Redesigning a minibinder against a Prosthecobacter Fic protein

An arginine on a helix of the target, a Fic family protein from Prosthecobacter sp., stood out at this site because several side chains of the starting 92-residue minibinder converged on it. Nothing was tested at the bench, and the structures and outcomes alike are a model's predictions.

Target sequence: MAATDQVGDQVSDQVKALLKCLAKQPLTALACMKKLGLAHRPTFRKNYLQPALDAGLIERTLPDKPNSSLQKYRHSAKP

Starting binder: MSEKAKKLAEIPKKNAMWDAEEKVEDMKKVLSKLSEKELEKAAEEQFKEYEEEFLEVYPEEMSEKERKEMREFMKKNLKPRYIEYIKKKAKQ

Structure prediction before any mutation:
Amino acid sequence: MAATDQVGDQVSDQVKALLKCLAKQPLTALACMKKLGLAHRPTFRKNYLQPALDAGLIERTLPDKPNSSLQKYRHSAKP
Amino acid sequence: MSEKAKKLAEIPKKNAMWDAEEKVEDMKKVLSKLSEKELEKAAEEQFKEYEEEFLEVYPEEMSEKERKEMREFMKKNLKPRYIEYIKKKAKQ
């Protein structure tokens, strides 16, 4: 087994909270932060958003404009 | 502005600048190749998108009058700093 960490079904509590936040509808980053009660945007991006994207658990709704502030996120259609 | 609107205004004071930091970090290679005029236009477009996002997230916390005051606050107090940050950091 290579040294690669294969923890796809082990997600942090922070990522779990983000997934619950997105259960009803796609939301922008700021909307997610509001629902999670977070004020510090770099922490949200580092510990919530990017890990969930990297794990394939959420996806962008505007993939052609990855840096748009109007970007929303939703649960991935394919686990 | 009302006390509620003043409290809400604290959010974009820092959050918009963090957004600008993210844009530079993510797109510096592209932004650094733009002319000064092109870079300013791109920064203005990014700020307009941020403004739209903020007003979409907090619509029920603000009356129509407070929403107009918030737009003016962001335009006067945040937009110039946002644009200058991107213009400066994209070229460093």
């Amino acid at each position: 087994m290579a040294a690669t960490d294969q923890v796809g079904d082990q997600v942090s509590d922070q990522v779990k909270a983000l997934l619950k936040c997105l259960a009803k509808q796609p939301l922008t980053a700021l909307a997610c932060m509001k629902k999670l009660g977070l004020a510090h945007r770099p922490t949200f991006r580092k510990n919530y958003l990017q890990p969930a994207l990297d794990a394939g658990l959420i996806e962008r709704t505007l993939p052609d404009k990855p840096n748009s502030s109007l970007q929303k996120y939703r649960h991935s259609a394919k686990p | 502005m009302s006390e509620k609107a003043k409290k809400l205004a604290e959010i974009p004071k820092k959050n918009a600048m963090w957004d600008a930091e993210e844009k530079v970090e993510d797109m510096k290679k592209v932004l650094s190749k733009l002319s000064e005029k092109e870079l300013e236009k791109a920064a203005e477009e990014q700020f307009k998108e941020y403004e739209e996002e903020f007003l979409e997230v907090y619509p029920e916390e603000m009356s129509e009058k407070e929403r107009k005051e918030m737009r003016e606050f962001m335009k006067k107090n945040l937009k110039p700093r946002y644009i200058e940050y991107i213009k400066k950091k994209a070229k460093q």

That arginine was R41. The binder's first helix met it with N15, W18, D19 and E22, then ran past target R45 and the N67 to S69 loop. The second helix lay over target L70, T28, L30, A31 and K34. Each trial edited the baseline, the best binder so far.

Trial 1, W18E/Q46G/E61D, scored above the starting design. On the first helix, W18 had lain against target H40, R41 and P42. The glutamate kept the latter two contacts and added a hydrogen bond to the R41 backbone, plausibly a good fit for an acid in this basic neighborhood. Position 46 remained peripheral, D61 preserved the salt bridge to target K34, and binder E53 gained one to R41. The credit could not be divided, and all three edits entered the baseline.

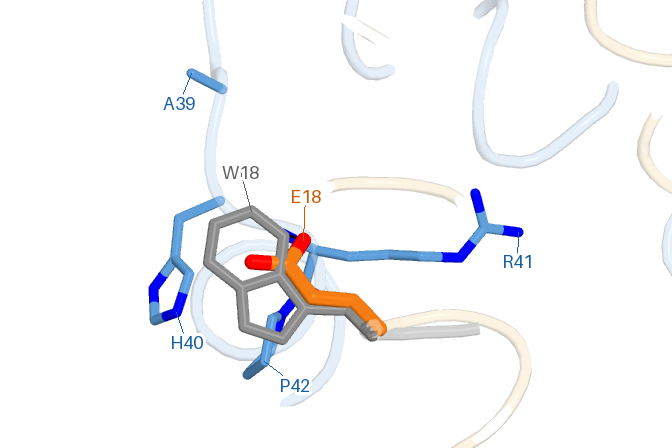
W18E beside target H40, R41 and P42, with the old side chain in gray, the new in orange and target residues in blue. Each close-up shows one of several predicted models, with close polar atoms joined by dashes; the description keeps to bonds found in a majority of the models.

In trial 2, E18D/E56R, predicted affinity was lower. Aspartate, one methylene shorter, still touched target R41 and P42 but lacked the backbone hydrogen bond. On the second helix, R56 reversed a charge that had paired with target K72, and binder E53 lost its bonds to R41 and the L30 backbone. Either edit could have been responsible.

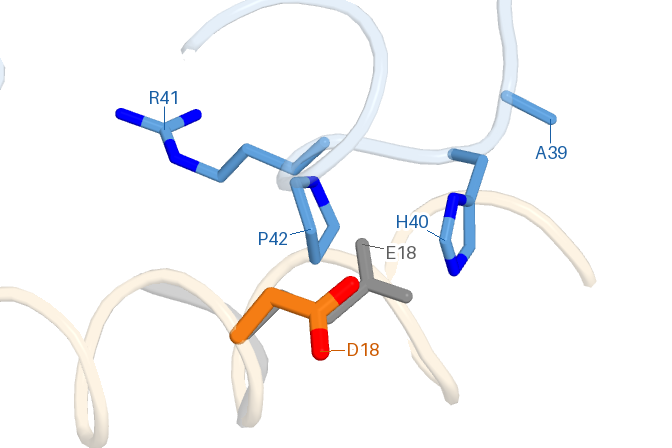
E18D with target H40, R41 and P42.

Y50T/E56W, in trial 3, was far inferior by the score. Binder Y50 had only grazed the target, while E56 had paired with target K72, which tryptophan cannot do by charge. The model could not place this variant reliably, leaving no new contacts to interpret.

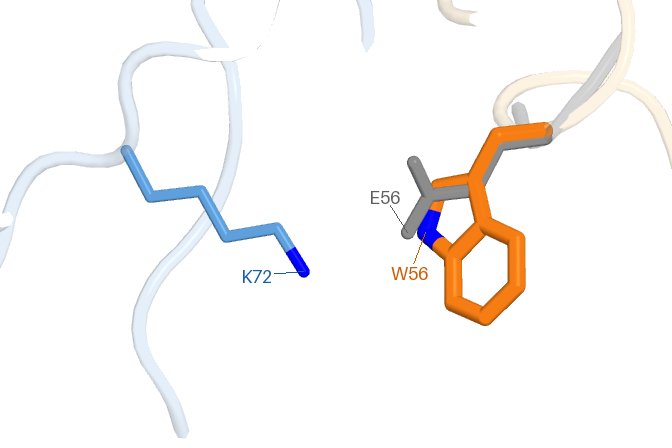
E56W near target K72, overlaid on the earlier design's pose.

Trial 4 made Y50V alone, and it was predicted to be beneficial. The second-helix tyrosine had brushed target L30, R41 and S69, and valine brushed only S69. A compact hydrophobic group may have fitted better beneath the interface, though the contacts did not explain the gain. V50 was carried forward.

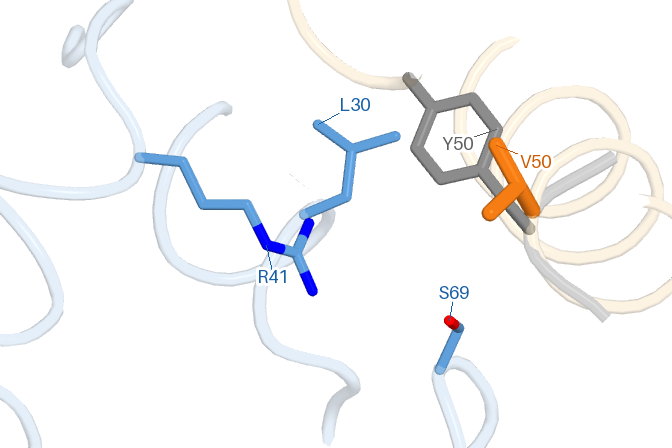
Y50V with target L30, R41 and S69.

Trial 5, E18Y/E52L/Y58A, scored far below this new baseline. Tyrosine covered target H40, R41 and P42 without the hydrogen bonds that E18 now made to H40 and the R41 backbone. L52 gained contact with target L70, but A58 gave up the ring that had rested on target L30 and K34. Salt bridges from binder D19 to R41, and from E60 and D61 to K34, also disappeared, so the losses spanned both helices.

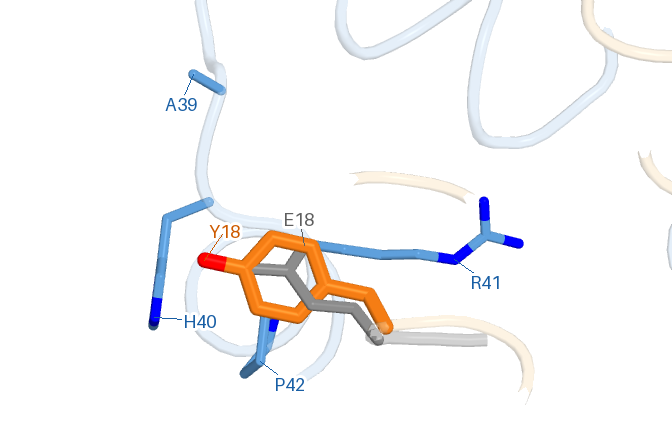
E18Y with target H40, R41 and P42.

The single edit of trial 6, E18T, was computed to be strongly unfavorable, and no dependable complex emerged. Threonine is short, uncharged and less suited to a helix, so it probably could not reproduce glutamate's hold on target H40 and R41.

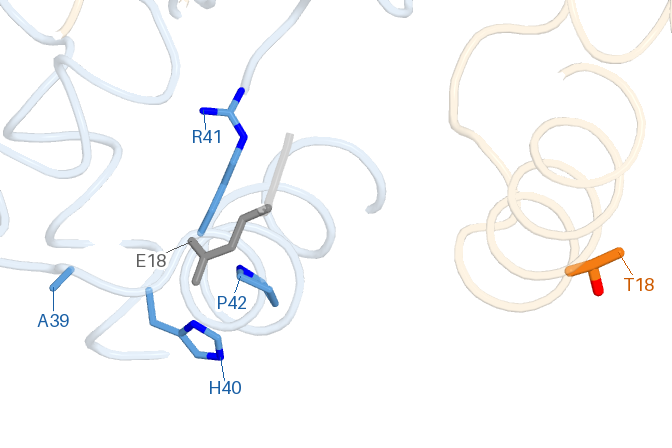
E18T superposed on the earlier design's pose, near target H40, R41 and P42.

With F54M/E56Q/V57L in trial 7, predicted affinity was much lower. Binder F54 had rested on target L30, and V57 against L30, A31 and K34. Both replacements stayed hydrophobic, hinting that shape mattered here, but the charge facing target K72 was removed too, and the binder's placement was too uncertain to separate these effects.

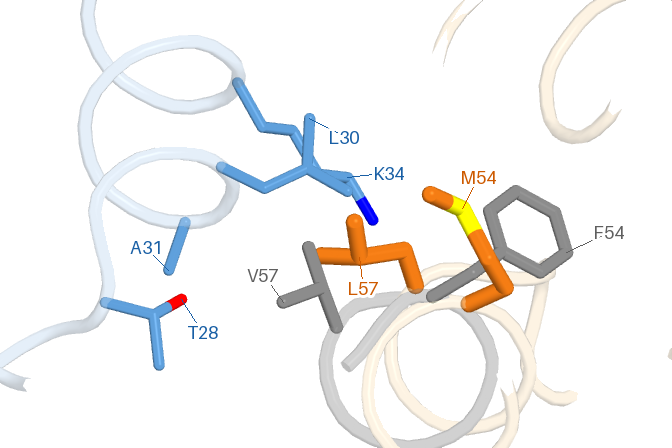
V57L and F54M with target T28, L30, A31 and K34.

Trial 8, E18W/K23Q/V57Y, was predicted to be strongly deleterious. Restoring tryptophan cost position 18 its hydrogen bonds. On the same helix, Q23 held the target's N67 backbone but lost S69. The larger Y57 left target L30, reaching T28 and hydrogen bonding to K72 instead, while binder E53, E56 and D61 all lost salt bridges. The new contacts evidently did not compensate.

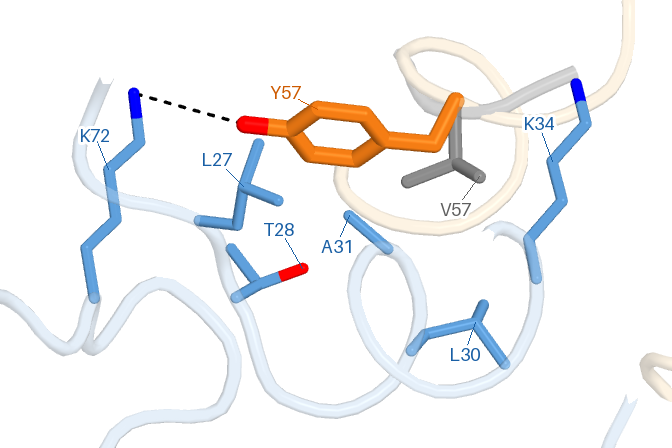
V57Y among target T28, L30, A31, K34 and K72.

F54R, alone in trial 9, scored far below the baseline and gave no trustworthy binding mode. It replaced the ring lying on target L30 with a positive charge. The likely problem was that a leucine surface offers nothing to offset burying that charge, particularly with basic target residues nearby.

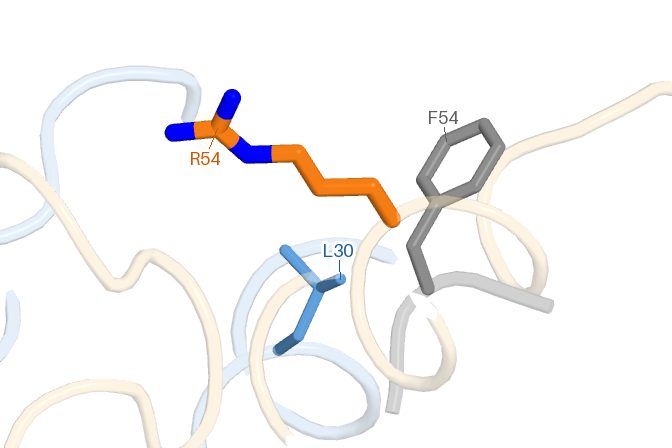
F54R near target L30, shown on the earlier design's pose.

Trial 10, E52Q/P59K, was superior by the score. Binder E52 had scarcely reached target L70, whereas the neutral glutamine settled against it. Position 59 made no lasting target contact before or after, so any benefit from removing proline was probably structural. Neither edit was tested alone, and both were kept. The salt bridges from binder E56 to target K72 and from E60 to K34 lapsed, suggesting they were dispensable.

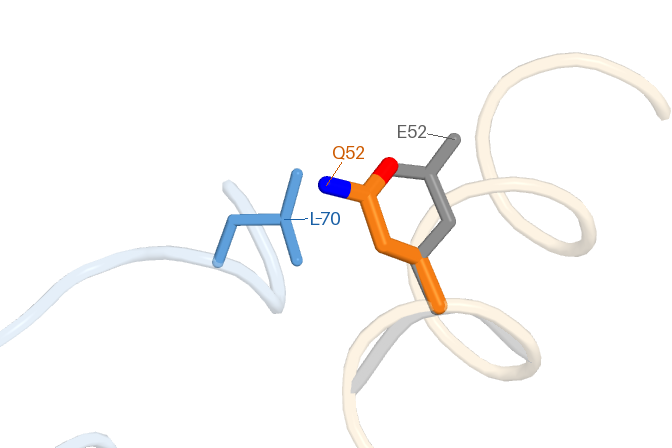
E52Q beside target L70.

For E18L in trial 11, predicted affinity was lower. Leucine still leaned on target R41 and P42, but its side chain could not hydrogen bond to the R41 backbone, and binder K14 lost its bond to the target's A39 backbone. This isolated edit argued that packing was only part of glutamate's contribution.

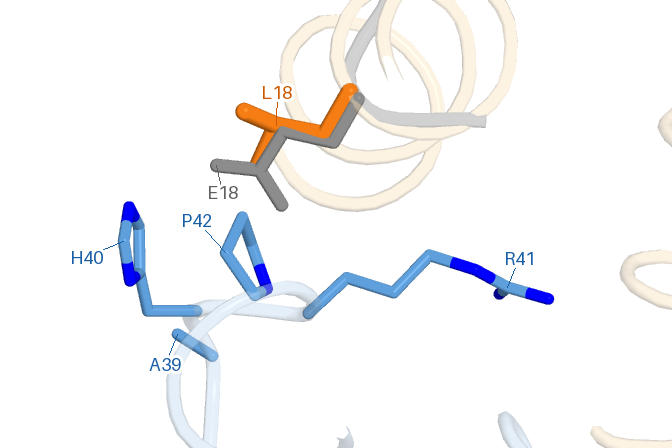
E18L with target A39, H40, R41 and P42.

Trial 12, E25D, was predicted to be roughly neutral and was not retained. The shorter acid on the first helix lost the salt bridge to target R45. Binder E22 and D26 also paired with that arginine, which may have made a third partner redundant.

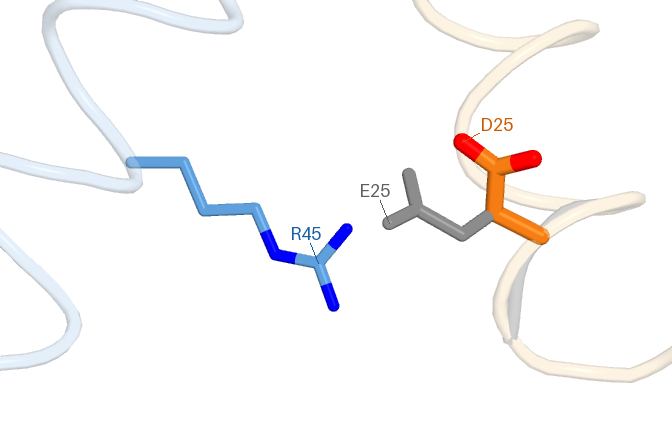
E25D near target R45.

K23Q/E49W/Q52M, in trial 13, was computed to be highly unfavorable. Q23 again lost target S69. On the second helix, W49 still lay against target S68 and L70 but gave up glutamate's hydrogen bonds to S68 and the S69 backbone, and M52 hardly met L70. All three edits thinned the contacts with one loop, whose hydroxyls and backbone appeared to need polar partners.

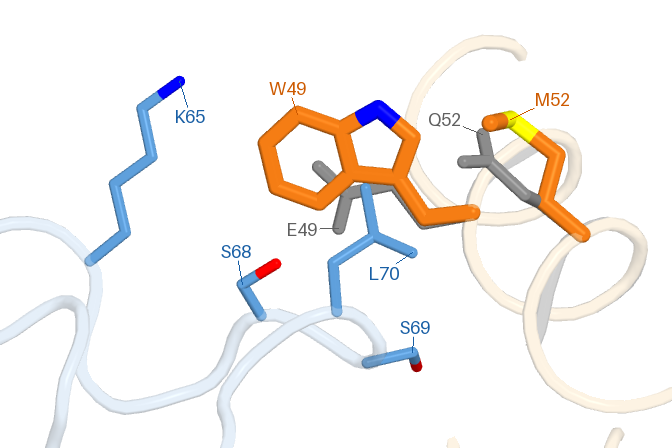
E49W and Q52M with target S68, S69 and L70.

Trial 14, K14Y/V50S/E53N, was inferior by the score. Y14 lost lysine's hydrogen bond to the target's A39 backbone, and S50, like valine, only skimmed target S69. The shorter N53 kept its bond to target T28 and its packing on T28 and L30, but missed the L30 backbone. Two backbone bonds were thus gone, though no edit could be singled out.

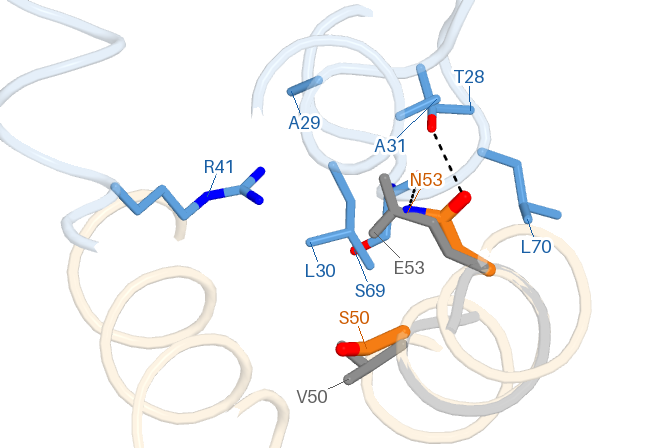
E53N and V50S with target T28, L30, R41 and S69.

In trial 15, E18W/E49V/V57W scored far below the baseline. The edits removed the glutamates that bonded to the target's R41 backbone and serine loop, and put a large ring where valine had fitted against target L30, A31 and K34. With the complex unresolved, their separate effects stayed unknown.

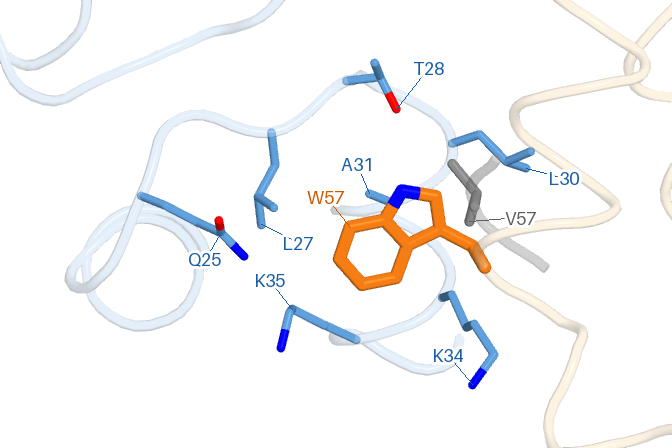
V57W with target L30, A31 and K34.

V57Q/D61E, in trial 16, was predicted to be deleterious. Glutamine kept contact with target L30 and A31, and the main-chain hydrogen bond to K34 survived, but the packing on K34 did not. E61 still formed its salt bridge to K34, while binder K14 lost target A39. A poorer fit at 57 was plausible but not isolated.

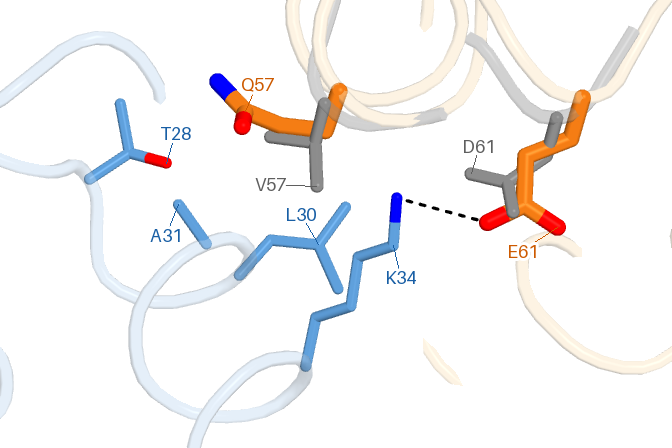
V57Q and D61E with target L30, A31 and K34.

Trial 17, K23T/Y58E, gave much lower predicted affinity and no credible docking. Threonine probably lacked the reach with which binder K23 had bonded to target N67 and S69, and glutamate removed the ring covering target L30 and K34. Either change might have sufficed.

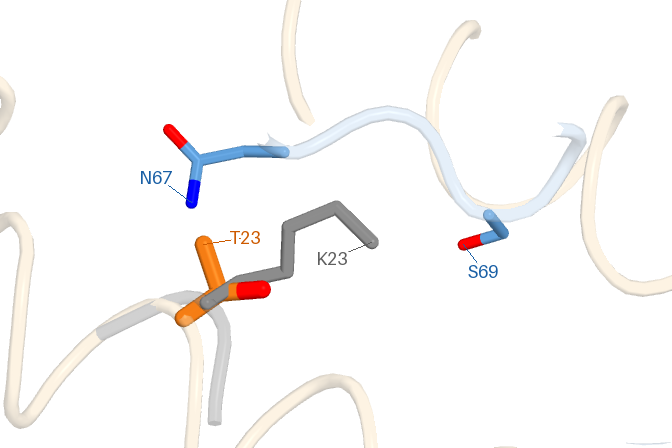
K23T placed on the earlier design's pose, near target N67 and S69.

The best design was therefore that of trial 10, carrying W18E/Q46G/Y50V/E52Q/P59K/E61D. It scored far above the start, and its interface was predicted with confidence.

Final binder: MSEKAKKLAEIPKKNAMEDAEEKVEDMKKVLSKLSEKELEKAAEEGFKEVEQEFLEVYKEDMSEKERKEMREFMKKNLKPRYIEYIKKKAKQ

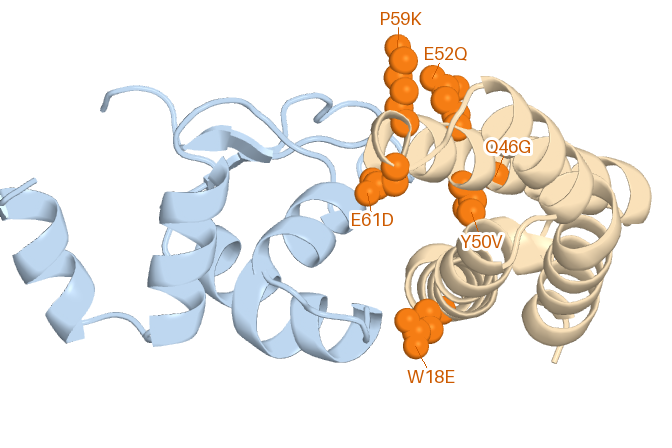
The final complex, with the target in pale blue, the binder in pale orange and side chains differing from the start as orange spheres.

For this target, the predictions favored an acidic first helix facing its arginines, with binder D19 and E22 at R41, and E22 and D26 at R45. Position 18 did best as glutamate, able both to pack and to bond to the R41 backbone. Long polar side chains at binder 23, 49 and 53 supplied hydrogen bonds to the target's serine loop and around T28, although the evidence for them came from combined edits.

Over target L30, A31 and K34, the predictions favored hydrophobic cover from binder F54, a compact V57 and Y58, with an acid at 61 beside K34. Valine was preferred to tyrosine at binder 50, and the salt bridges from 25 and 56 looked optional. The clearest things to avoid were threonine or leucine at 18 and arginine at 54. Less certainly, the predictions also disfavored enlarging 57, removing the ring at 58, or trading the hydrogen bonds to the serine loop for hydrophobic bulk.